Our target was a Nocardia protein containing a TetR family transcriptional regulator C-terminal domain, with this sequence: MRERYRIGVEGFSASLRDMRDAGRLPAHVDPAAAAVTLFALADGLQSRWLIDPSFDMTAQLERYRGNLIR

We started from an antibody Fv: VH: EVQLQQSGAELVRPGASVKLSCKASGYTFTGYYMHWVKQTPVHGLEWIGAINPYDGYTVYNQKFKGKATLTADISSTTAYMELRSLTSEDSAVYFCISFDDDGDREYWGQGTTLTVSS VL: DIVMTQSPSSLAVSAGEKVTLSCKSSQSLFLSFFDINALAWYQQKPGLSPTLLIYWASTRASGVPDRFTGSGSGTDFTLTITSVQAEDLAVYYCKQEQGRSTFGGGTKLEIK

The site ran along a target helix from G11 to A22, through the loop from G23 to H28, and across to R65, I69 and R70. Broadly, the light chain faced the helices and the heavy chain faced the loop. I'll prefix heavy-chain residues with H: and light-chain residues with L:, leave target residues bare, and number each chain sequentially. All the structures and outcomes I'll describe were computed, and none was measured. Each candidate was compared with its parent, the best design up to that point.

We began with L:L31→W, L:F34→D, L:E97→R and L:G99→D. Following these swaps, the complex showed greatly impaired predicted binding. In the parent, L:L31 lay against M19, L:F34 nestled among F12, L16, M19, R65 and I69, and L:E97 formed a salt bridge with R24. The candidate could not be placed reliably, so I can only suggest that an acid in a greasy patch and an arginine facing another arginine were poor matches.

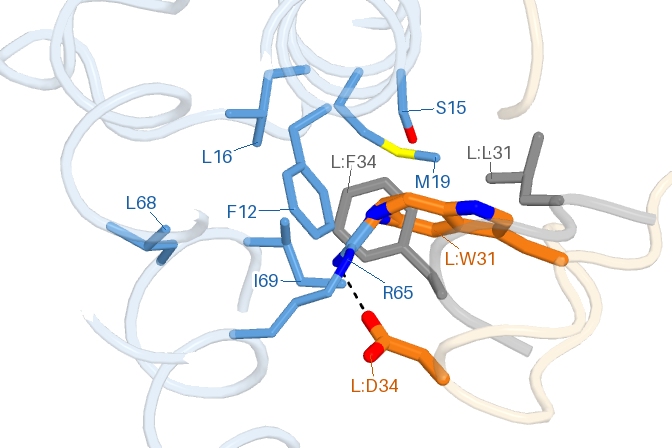
Here are L:F34→D and L:L31→W near F12, L16, M19 and I69, with old side chains gray, new ones orange and target residues blue. The close-ups each come from a single predicted structure, whose polar contacts are dashed; the discussion ignores those that don't recur across predictions.

Next came H:H35→L, in CDR-H1. With this swap, modelled binding improved. The histidine had rested on G23 and hydrogen-bonded to its backbone, whereas leucine only grazed A22 and G23. Elsewhere, H:Y33 gained R20 and L:G99 made backbone hydrogen bonds with D18 and A22, although L:E97 lost its packing against R24. Perhaps removing the ring let the end of the target helix settle differently. This candidate became the parent.

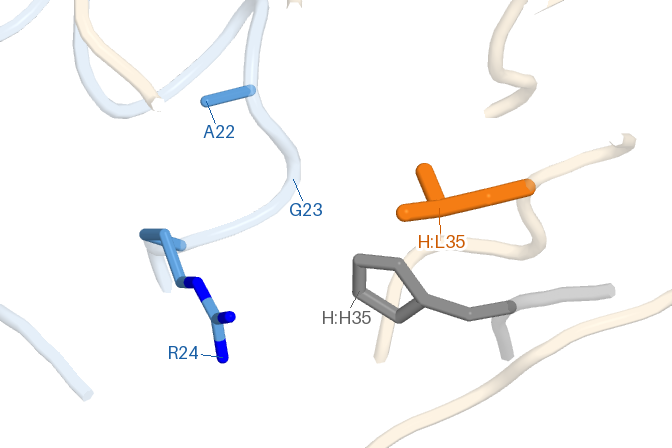
H:H35→L is shown beside A22, G23 and R24.

The combination of H:L35→K, L:F34→V, L:G99→L and L:R100→M was predicted to be highly unfavorable for binding. No dependable arrangement emerged. Valine may have been too short to span the patch under L:F34, and a leucine may have crowded the spot where L:G99 brought its backbone up to the helix.

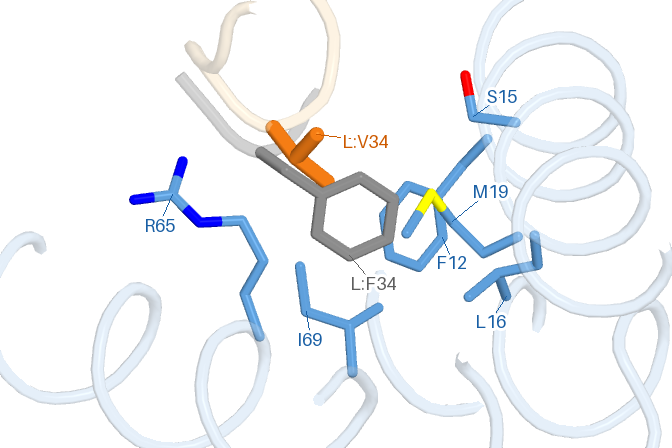
L:F34→V is overlaid on the parent's pose, among F12, L16, R65 and I69.

Had the binder acquired H:T30→P and H:Y32→W, the modelled complex would have been about as stable as before. Both old residues had only brushed the target. Proline stayed peripheral, while tryptophan reached L25, P26 and R70, and H:Y33 picked up L25 and A27. The extra contact brought no clear benefit, so the parent stayed.

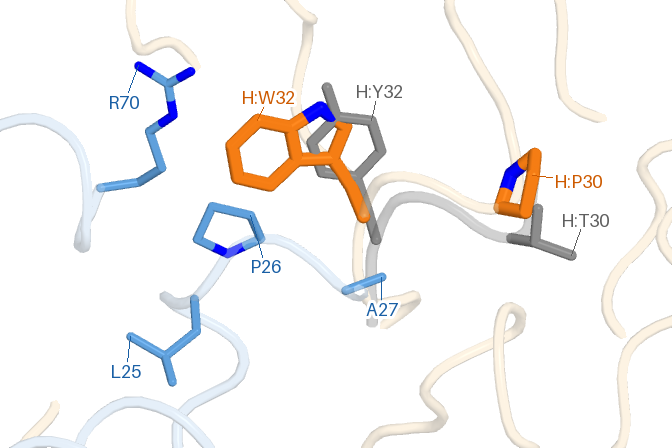
H:Y32→W and H:T30→P appear with L25, P26, A27 and R70.

As for H:N52→D, in CDR-H2, the binder ended up binding far worse in the prediction. The asparagine had lain against A27 and hydrogen-bonded to its backbone. Aspartate has nearly the same shape, but it is charged and cannot donate that kind of bond. This may explain the loss, though there was no trustworthy structure to check.

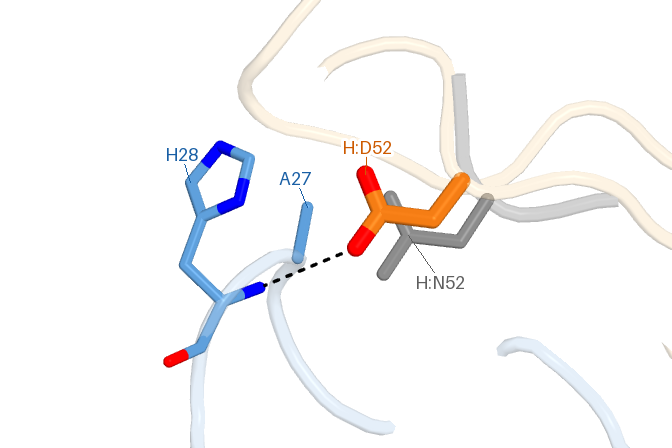
H:N52→D is drawn next to A27 and H28.

Together, H:Y33→M, L:F34→Y, L:Q98→L and L:S101→D likely disfavored complex formation, according to the calculation. Methionine met D21 where H:Y33 had covered R20 and G23. L:Y34 hydrogen-bonded with R65 through a backbone group but gave up S15 and L16. The other two positions remained marginal, and L:G99 lost its bond to D18. The lost aromatic packing may have outweighed the new contacts.

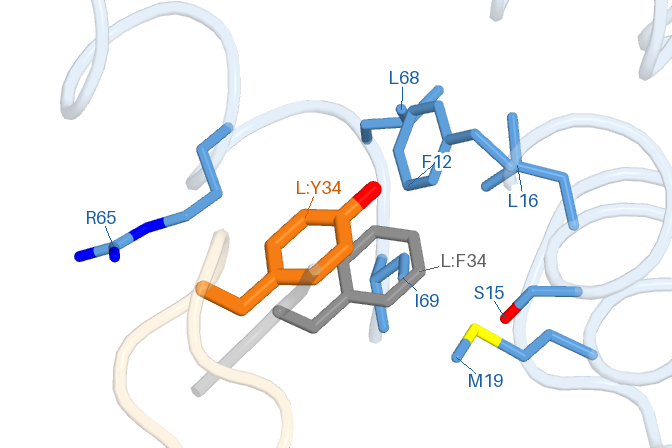
L:F34→Y is seen with F12, S15, L16, R65 and I69.

Following H:Y32→L, H:Y33→V, H:F99→I and L:G99→Y, computed binding was severely impaired, and the binder's position became uncertain. In the parent, H:Y33 and H:F99 had spread their rings over R20, G23 and R24. Smaller branched residues plausibly covered less of that surface, while tyrosine added bulk where glycine had approached closely.

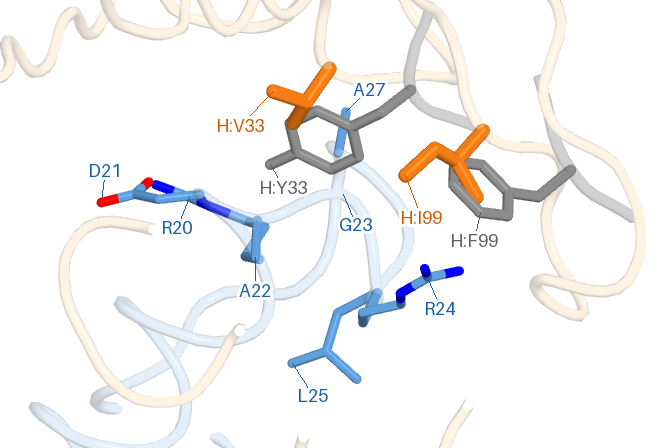
H:Y33→V and H:F99→I are shown around R20, G23 and R24.

With H:Y32→N and L:Q98→R, predicted binding improved. Two glancing contacts became specific ones: H:N32 hydrogen-bonded to R70, and L:R98 lay along D18 and formed a salt bridge with it. H:Y33 and L:E97 also gained packing, while L:G99 lost its bond to A22. Both new side chains suited their charged partners, so either could have helped. We carried both forward.

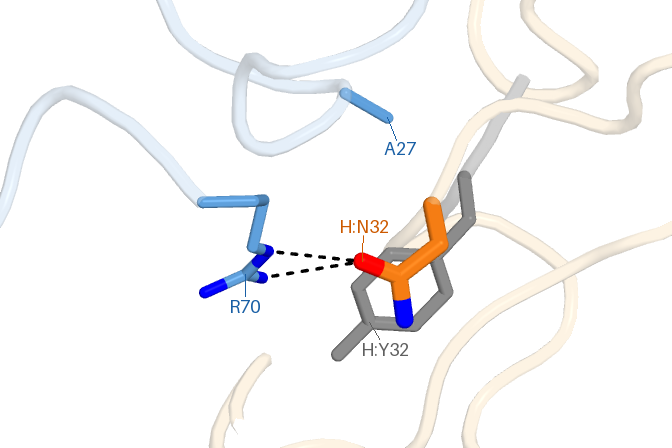
H:Y32→N appears with A27 and R70.

H:Y54→R was roughly neutral for computed binding. Tyrosine had leaned on A27, and arginine touched both A27 and H28, while H:Y33 let go of A27. The long arginine side chain apparently stood in for the ring, and the parent was retained.

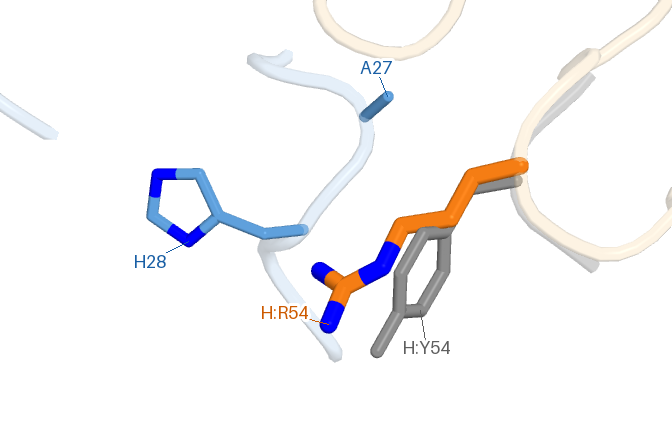
H:Y54→R is pictured alongside A27 and H28.

Assuming the binder took on L:F33→D, in CDR-L1, the complex was expected to be about as stable as before. Phenylalanine had covered G11 and F12. Aspartate met F12 and S15, hydrogen-bonded to S15 and kept the backbone-mediated bond with R65. The polar contact may have compensated for the ring. Again, the parent stood.

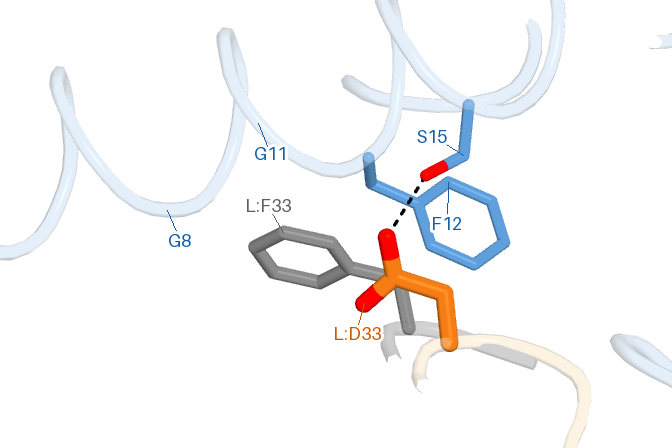
L:F33→D is drawn with G8, G11, F12 and S15.

As for H:Y57→H, L:D35→F, L:Y55→N and L:R98→Y, the binder came out with weaker predicted binding. H:Y57 had hydrogen-bonded to R20 and D21, but histidine scarcely reached D21, and L:Y98 gave up the salt bridge with D18. At the two previously idle positions, L:F35 found target residue L61 and L:N55 skimmed R24, which presumably did not repay the polar losses.

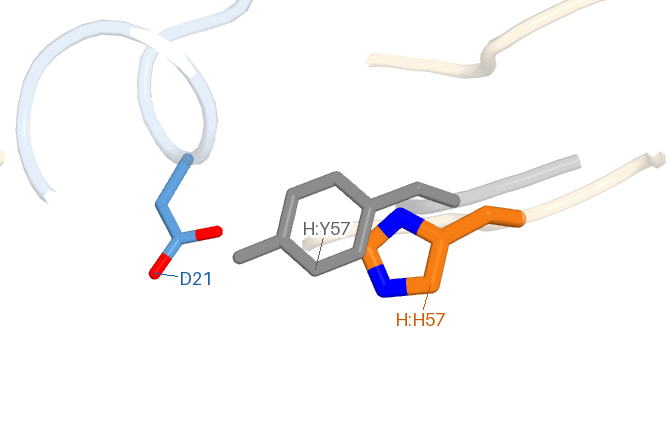
H:Y57→H is shown near D21, with the parent overlaid on the candidate's pose.

H:Y57→D with L:E97→L likely worked against formation of the modelled complex. Aspartate made no lasting contact where tyrosine had held R20 and D21. Leucine forfeited the salt bridge with R24 and merely brushed D18 and A22. Either loss could have been responsible.

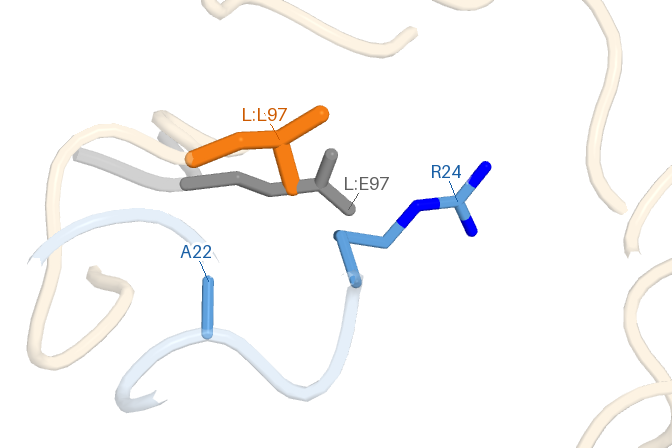
L:E97→L appears beside A22 and R24.

Following H:G103→A and L:F34→M, the complex showed essentially unchanged predicted binding. Alanine traded a faint contact with R70 for one with I69. Methionine kept F12, L16 and R65, and exchanged S15 and I69 for M19 and target residue L38. A flexible hydrophobic chain seemed able to fill this patch too, but neither swap was kept.

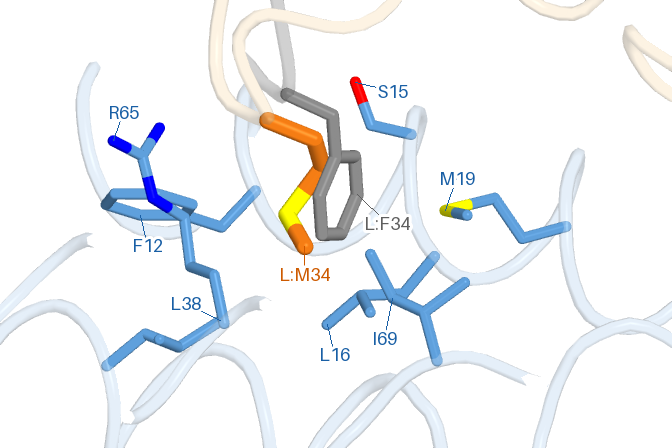
L:F34→M is seen among target residues F12, L16, M19, L38 and R65.

With H:L35→D and L:G99→F, computed binding weakened sharply, and no convincing placement was found. Aspartate may have buried a charge near A22 and G23, and phenylalanine may have obstructed the backbone bond from L:G99 to D18. I cannot separate those possibilities.

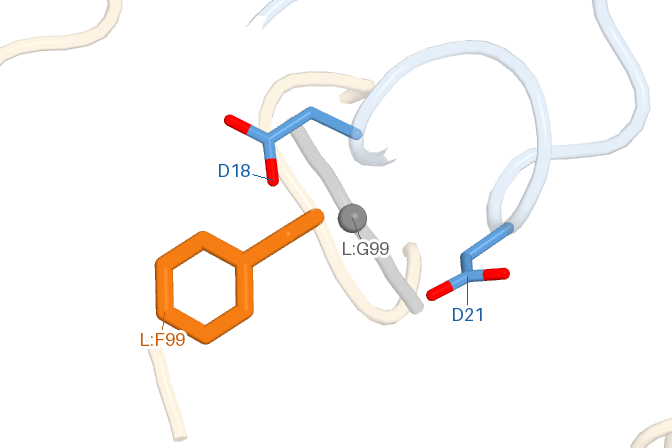
L:G99→F is superimposed on the parent's pose, near D18 and D21.

The set H:Y54→R, H:G103→L, L:L31→I and L:F33→D was favorable for predicted binding. H:R54 again added H28, and L:D33 again hydrogen-bonded to S15. L:I31 kept the contact with M19, which L:I36 now shared, while H:L103 lost even glycine's light touch on R70. The arginine and aspartate had each been neutral alone, so the gain may have come from the other swaps or from the combination; the contacts did not settle it. All four passed into the new parent.

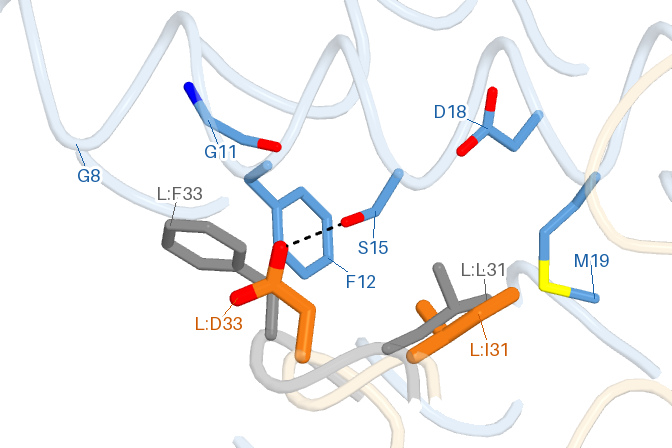
L:F33→D and L:L31→I are shown with F12, S15, D18 and M19.

Had the binder acquired L:E97→I, the modelled complex would have been far less stable. Isoleucine still touched R24 but could not pair with its charge, and L:G99 lost its bond to D18. The like-charge approach between L:K95 and R24 also disappeared, without rescuing the candidate. Because this swap came alone, it was our clearest suggestion that R24 needed an acidic partner here.

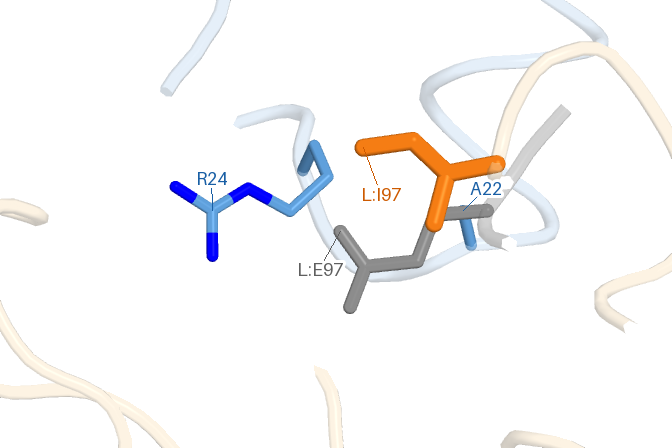
L:E97→I is drawn against A22 and R24.

As for H:R54→G and H:Y57→W, the binder ended up with much poorer computed binding. Glycine gave up A27 and H28, and tryptophan rested on R20 without tyrosine's hydrogen bonds to R20 and D21. H:N32 also lost its bond to R70. Some new packing along the loop apparently could not compensate, and the parent remained.

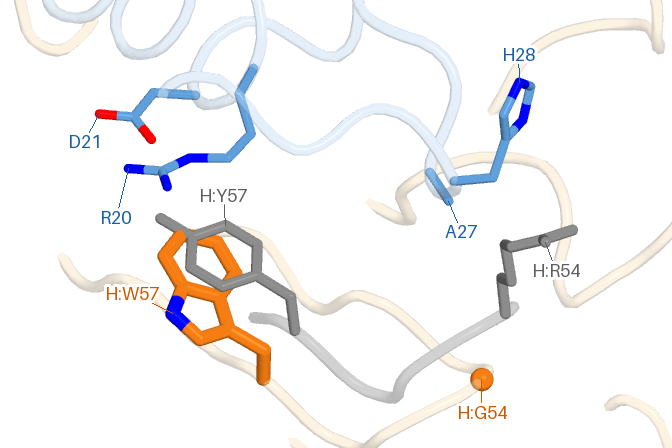
H:Y57→W and H:R54→G appear with R20, D21, A27 and H28.

So the best design overall carried H:Y32→N, H:H35→L, H:Y54→R, H:G103→L, L:L31→I, L:F33→D and L:Q98→R. It was predicted to bind far better than the start, with moderate confidence in its interface. Here is its sequence: VH: EVQLQQSGAELVRPGASVKLSCKASGYTFTGNYMLWVKQTPVHGLEWIGAINPRDGYTVYNQKFKGKATLTADISSTTAYMELRSLTSEDSAVYFCISFDDDLDREYWGQGTTLTVSS VL: DIVMTQSPSSLAVSAGEKVTLSCKSSQSLFISDFDINALAWYQQKPGLSPTLLIYWASTRASGVPDRFTGSGSGTDFTLTITSVQAEDLAVYYCKQERGRSTFGGGTKLEIK

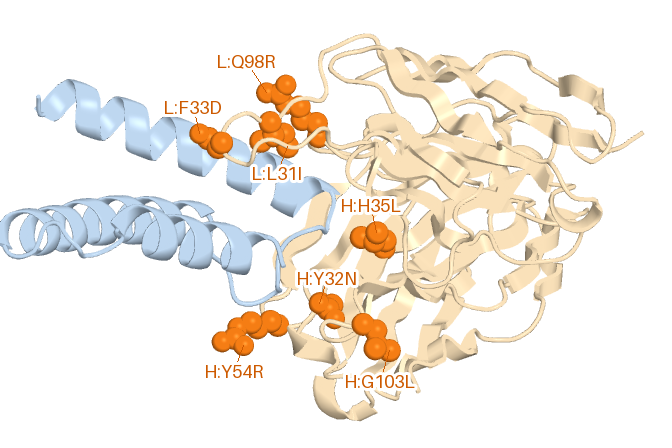
The whole complex is shown with the target pale blue, the binder pale orange and side chains that differ from the start as orange spheres.

What, then, did this target want? Along the loop, the predictions favored an acid at L:E97 facing R24 and an amide at H:N52 facing the backbone of A27, each supported by a single swap. Less directly, they favored aromatic cover from H:Y33 and H:F99, and a tyrosine at H:Y57 to hydrogen-bond with R20 and D21. On the helices, they favored a large hydrophobic residue at L:F34, either phenylalanine or methionine, against F12 and L16. They preferred leucine to histidine at H:35, and welcomed H:N32 and L:R98 as a pair, opposite R70 and D18. H:54 accepted tyrosine or arginine, and L:33 phenylalanine or aspartate.

The predictions argued most clearly against removing the charge at L:E97 or adding one at H:N52. They also cautioned against charge at H:35, a small or acidic residue at L:F34, and replacing L:G99, though those swaps were only ever tried alongside others.